Student: What surface does this nanobody cover on its target, an HNH endonuclease signature motif containing protein from Microbacterium?

The target sequence is: MLSPRNRGDSSATRRASMSSAIPAKVRRAVAERSGGQCERCFSAGPLELHHRKFRSRGGKHTVENLVALCGWGNHTGCHGKAHTDGDGGWSVHSWDNPRHIPVRDDAGRLWWLLPNATRQEVTEPPF

The starting nanobody is: QVQLQESGGGLVQPGGSLRLSCAASGTDIGRAYMGWYRQAPGKERELVASIFFNGSITYAESVEGRFTISRDNVKNTLYLQMNSLKPEDTAMYYCRDIFSDSWGQGTQVTVSS

Predicted starting complex, target first:
Amino acid sequence: MLSPRNRGDSSATRRASMSSAIPAKVRRAVAERSGGQCERCFSAGPLELHHRKFRSRGGKHTVENLVALCGWGNHTGCHGKAHTDGDGGWSVHSWDNPRHIPVRDDAGRLWWLLPNATRQEVTEPPF
Amino acid sequence: QVQLQESGGGLVQPGGSLRLSCAASGTDIGRAYMGWYRQAPGKERELVASIFFNGSITYAESVEGRFTISRDNVKNTLYLQMNSLKPEDTAMYYCRDIFSDSWGQGTQVTVSS
């Protein structure tokens, strides 16, 4: 908890709050793209949003970077797998642009995640 | 299993040229998304150039006009022609198969008088 000093000078708190909160429009767009299913394994059930480029690596709240995955926290399901090894584009390096790194679903298909909040099977560049 | 092997690095004077090669096996680079990356000491690795399997190419701004990525699908080999080299191009250069996130061991390029 930050100290109770001038709120205008609490830029770290504001940045942390803003950077920790995914905009509602982005959450809705990712949920709509996923169709209520894990984007990797297609299970229907509780899903969490996962930043492919981690926030600690400069990842942003964008539809290209966020995916809906089964499991909870960083420990179980496809969400846990994404934090463990990240194979198939479910985690990306700090130097990667998520728009340019496809995801591989459990059926073996590769997908671009596009800025218009759609996914497109890899047959053409995303740009 | 994808294996990538870079070659062609070396010491060169400013303004000089080098051609890097990346021999690939276990993947068909004609159907892959291939890239050259570089990492200077103390800096983060960065994309230099990439080529998508349909031939679309991307360059980093710092190298556009000086570097050319290409491939020979028959030899399954990726190339990076580097012209007008500058001291800031000094780095370890890596070949990557982006779809599989497979990396070569790297080849050193040193630009110094």

Tutor: It covers a patch of strands and loops, with target L110 and W112 in strands, and H93, W95, D96, P102 and V122 through P125 in loops. All structures and binding outcomes here are computer predictions, not measurements. Numbering runs sequentially along each chain, without an antibody scheme.

Student: How does the starting binder sit there?

Tutor: Its CDR1 places Y33 against target W112, while CDR2 residues F52, F53 and S56 lie along target V122 to P125. In CDR3, R96 forms a salt bridge with target D96, F99 rests on target P102, L110 and V122, and D101 hydrogen-bonds to target H93. Framework residues Y37, R45 and W103 meet target W95.

Student: With that design as the running best, is Y33N+F52L an upgrade or a downgrade for binding?

Tutor: A large predicted downgrade. Binder Y33 and F52 both lie against target W112, and the edits remove both rings. The variant has no reliable pose, so neither edit can be singled out.

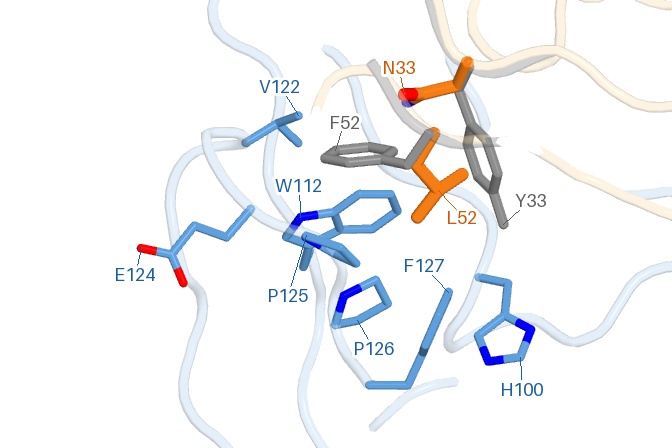
Binder F52L and Y33N, overlaid on the earlier pose near target W112 and V122, with old side chains gray, new ones orange and target residues blue. These views use one predicted model apiece and draw its polar contacts as dashes; the description keeps to bonds found in a majority of the models.

Student: If the T58V+R96Y+F99N variant were made, would it lose grip?

Tutor: Yes, its modelled grip loosens sharply, leaving no trustworthy pose. Binder T58 only grazes target F127, but tyrosine cannot reproduce R96's salt bridge, and polar asparagine seems ill suited to F99's greasy spot on target P102 and L110.

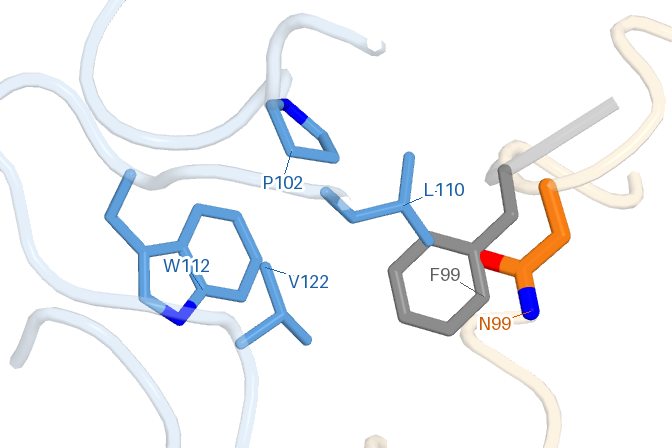
Binder F99N, overlaid on the earlier pose beside target P102, L110 and V122.

Student: How would binding shift with Y33L+R96Y?

Tutor: It would likely weaken greatly, and the binder's placement becomes uncertain. Leucine lacks the flat face that binder Y33 offers target W112, and target D96 again loses its positive partner. Either could be responsible.

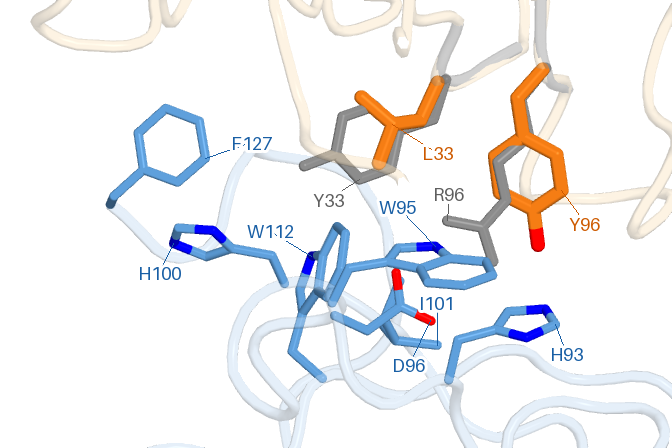
Binder R96Y and Y33L, overlaid on the earlier pose near target D96 and W112.

Student: If Y33F+R96L+D101S were the only difference from the running best, would binding stay the same?

Tutor: No, predicted binding falls steeply, with no dependable pose. Binder position 33 keeps a ring, but leucine cannot pair with target D96, and serine may be too short to reach target H93 as binder D101 does.

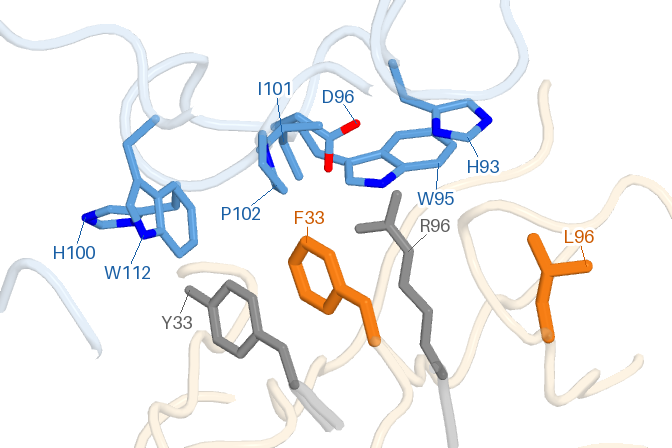
Binder Y33F and R96L near target H93, D96 and W112.

Student: Does Y33L+F53Y+R96Q do anything to binding?

Tutor: Yes, it weakens computed binding severely, and no convincing pose emerges. Glutamine can hydrogen-bond but has no charge for target D96. The binder also loses a ring against target W112 and adds a hydroxyl near target V122, so the cause is unresolved.

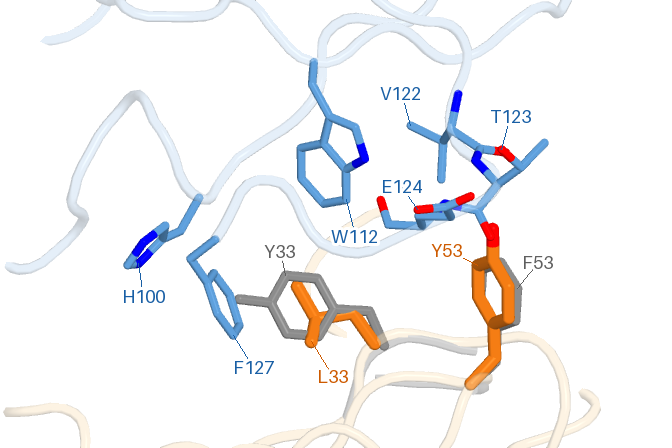
Binder F53Y and Y33L, overlaid on the earlier pose near target W112, V122 and T123.

Student: Does F52L+N54D+T58I bind more tightly than the running best?

Tutor: Yes, it is predicted to bind much more tightly and becomes the running best. In CDR2, L52 keeps target W112 and V122 but gives up E124 and P125. Binder D54 settles against target V122, where asparagine only skimmed E124 and P125, and binder I58 reaches target H100 and W112. Elsewhere, binder Y37 gains a hydrogen bond to target D96, and binder F53 trades target T123 for L110. The loop may fit more snugly, though the edits share the credit.

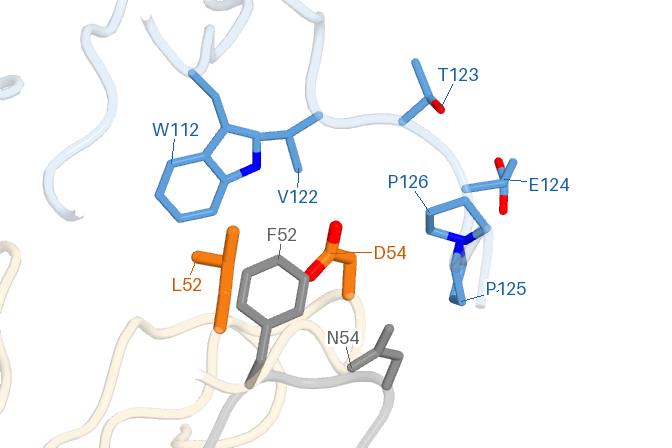
Binder F52L and N54D beside target W112, V122, E124 and P125.

Student: On that new running best, is F53V+R96T an upgrade or a downgrade?

Tutor: A large downgrade in the prediction. Binder V53 meets target E124 instead of the hydrophobic L110 and V122, and binder T96 finds no lasting partner. New contacts from binder E44 to target W95, and binder F99 to target G88 and R104, apparently cannot compensate.

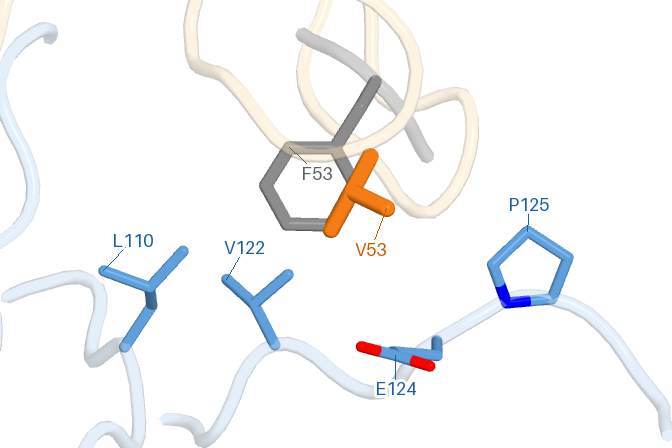
Binder F53V near target L110, V122 and E124.

Student: Would a variant with Y33L+D54N lose grip?

Tutor: Yes, its grip is expected to loosen greatly. In the running best, binder Y33 hydrogen-bonds to the backbone of target H100 and lies against P102 and W112. Leucine, with neither ring nor hydroxyl, keeps only P102. Binder N54 merely brushes target V122 to P125, and binder F53 slips off V122. Both edits plausibly contribute.

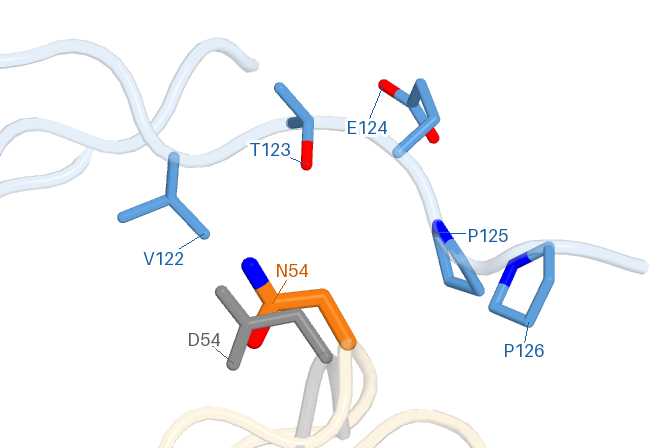
Binder D54N alongside target V122 to P125.

Student: How would binding shift if the binder took on S56T+S100K?

Tutor: It would probably strengthen, and this becomes the running best. Threonine's extra methyl group may explain why binder position 56 now rests firmly on target W112, which serine only grazed. Binder position 100, in CDR3, has no stable contact before or after, so the contacts leave lysine's contribution unexplained.

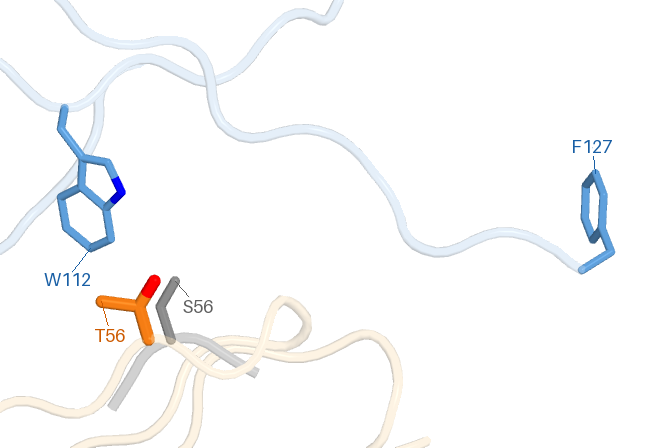
Binder S56T near target W112 and F127.

Student: If D54Y+R96T+F99M were the only difference from this running best, would binding stay the same?

Tutor: No, modelled binding drops sharply, and the pose moves. Binder Y54 adds target T123, while binder M99 adds target V103 and a backbone hydrogen bond with G88. The framework also gains contact with target W95. But the salt bridge disappears, binder F53 leaves target V122 and P125, and binder T56 leaves target W112. New contacts seem a poor exchange for those.

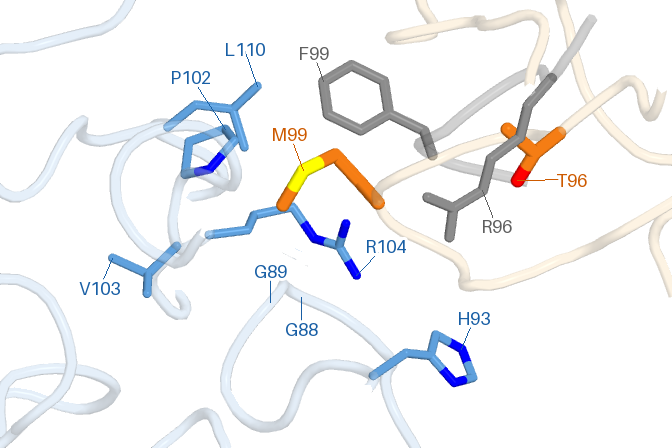
Binder F99M and R96T near target G88, H93, P102 and L110.

Student: Does R31I+R96T do anything to binding?

Tutor: Yes, it weakens predicted binding, clearly though not drastically. In CDR1, R31 lies against target F127, whereas the shorter isoleucine just skims P125. Binder T96 again drops the salt bridge, while binder E44 and R45 gain contacts around target S94 and W95. This milder loss suggests the bridge alone doesn't explain the larger falls.

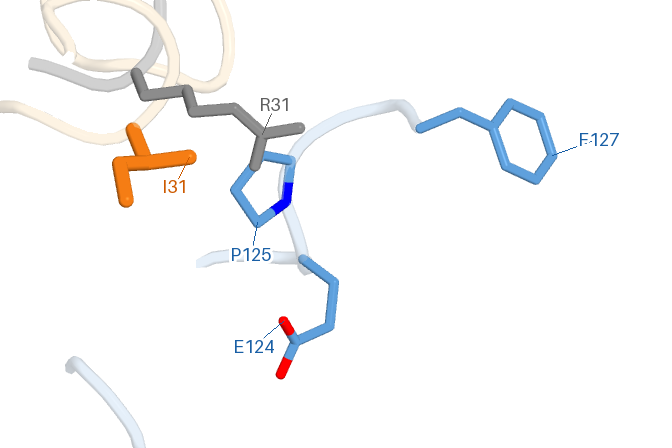
Binder R31I near target P125 and F127.

Student: Does R31F+D54S+D101T bind more tightly than the running best?

Tutor: No, computed binding is far weaker, with no credible pose. Binder R96 remains, but the edits alter the side chains meeting target F127, V122 and H93. All three remove a charge, which may matter, but their effects cannot be separated.

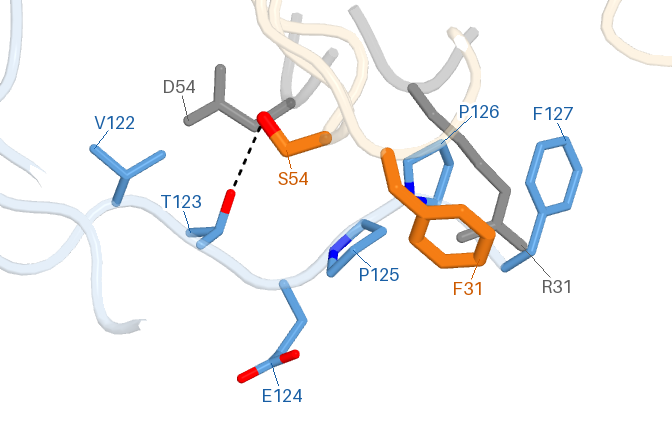
Binder D54S and R31F near target V122 and F127.

Student: Is Y33V+F53V+R96K an upgrade or a downgrade?

Tutor: A steep predicted downgrade, and the pose is uncertain. Valines probably cannot span what the binder's rings cover around target W112, L110 and V122. Lysine keeps a positive charge for target D96, but in this company we cannot tell whether it could replace arginine.

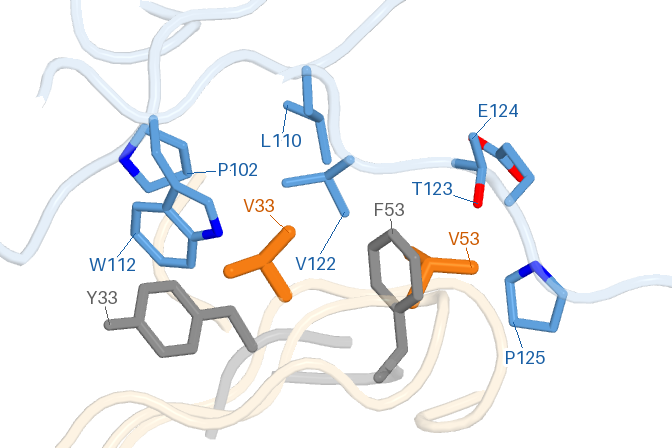
Binder F53V and Y33V near target P102, L110, W112 and V122.

Student: Would the binder lose grip with G30I+T56M+I58Q?

Tutor: Yes, its modelled grip loosens greatly, with no reliable placement. Binder T56 and I58, compact and branched, sit against target W112 and H100, where longer, flexible chains may fit poorly. Replacing binder G30, which only brushes target P125, could also strain CDR1.

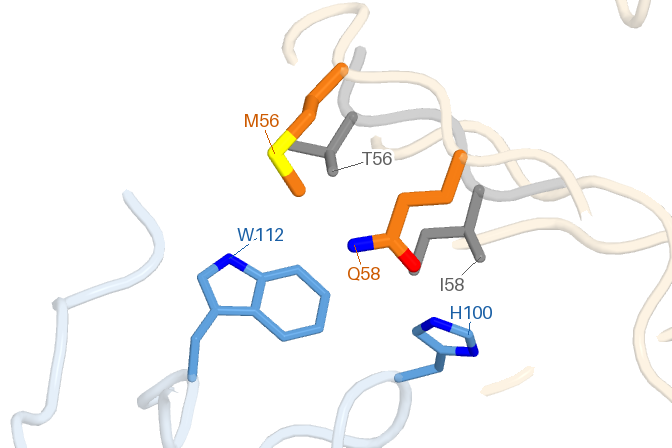
Binder I58Q and T56M beside target H100 and W112.

Student: How would binding shift with D54G+F99L?

Tutor: It would likely weaken a great deal. Binder L99 still reaches target P102 and L110, but binder G54 loses target V122, and binder T56 comes off target W112. The framework's gains at target S94 and W95 don't make up for it. A more flexible CDR2 is one explanation, though leucine may also fill its site less well.

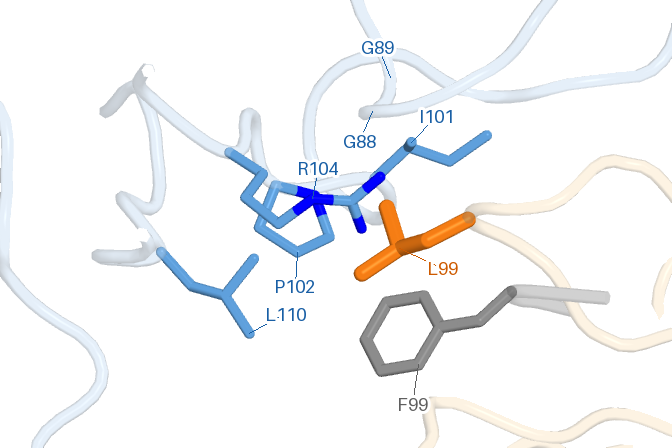
Binder F99L near target P102 and L110.

Student: If L52I+D54L+I98V were the only difference, would binding stay the same?

Tutor: No, it is expected to fall sharply. Binder I52 keeps target W112, but it and L54 both lose target V122. Binder T56 leaves W112, while binder R45 gains target W95. Binder position 98 only grazes target I101 either way. CDR2's shape seems to matter more than its greasiness.

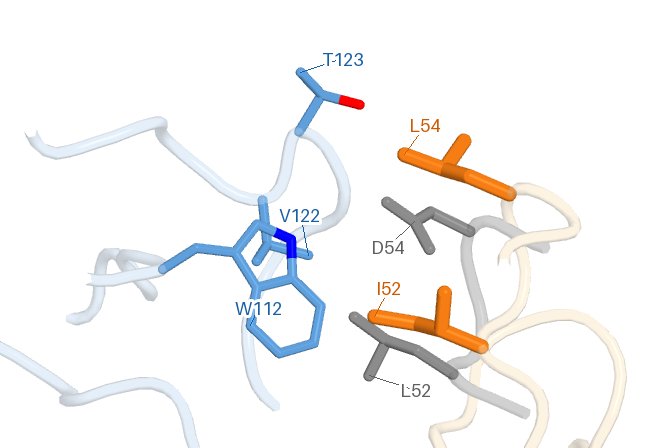
Binder L52I and D54L near target W112, V122 and T123.

Student: Does F53L+I58S+F99H do anything to binding?

Tutor: Yes, it greatly weakens predicted binding, leaving no dependable pose. The binder trades both phenylalanines on target L110 for smaller or more polar groups, and serine offers target H100 less surface than isoleucine. Lost hydrophobic contact is a reasonable guess.

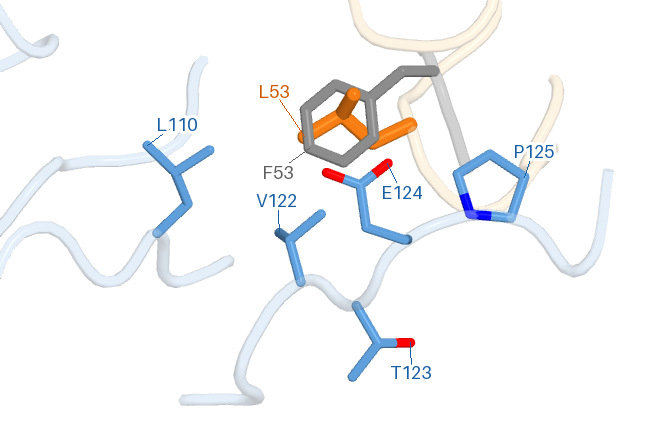
Binder F53L, overlaid with the old side chain near target L110, V122 and P125.

Student: Which design comes out best overall?

Tutor: The one carrying F52L+N54D+S56T+T58I+S100K. It is predicted to bind far better than the start, with a moderately confident interface.

Its sequence is: QVQLQESGGGLVQPGGSLRLSCAASGTDIGRAYMGWYRQAPGKERELVASILFDGTIIYAESVEGRFTISRDNVKNTLYLQMNSLKPEDTAMYYCRDIFKDSWGQGTQVTVSS

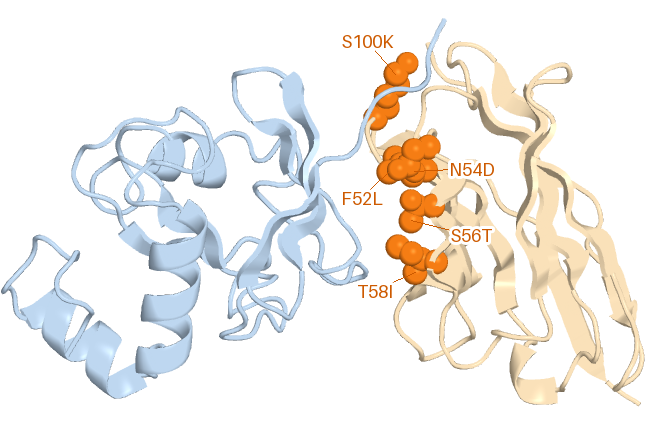
The whole final complex, with the target pale blue, the binder pale orange and side chains differing from the start as orange spheres.

Student: So what does this target want from a binder?

Tutor: The predictions favor a close fit over target P102, L110, W112 and V122. On the binder, that means tyrosine at 33, whose hydroxyl can reach the target H100 backbone, phenylalanines at 53 and 99, and compact side chains in CDR2, namely L52, D54, T56 and I58. Around this core, they favor binder R96 and Y37 facing target D96, binder D101 on target H93, binder R31 on target F127, and framework rings Y37 and W103 on target W95.

They disfavor shrinking the rings at binder 33, 53 and 99, replacing binder R96 or D54, and giving up CDR2's hold on target W112 and V122 for contacts elsewhere. Since every trial combines edits, these preferences are inferred from patterns, and no single position is tested alone.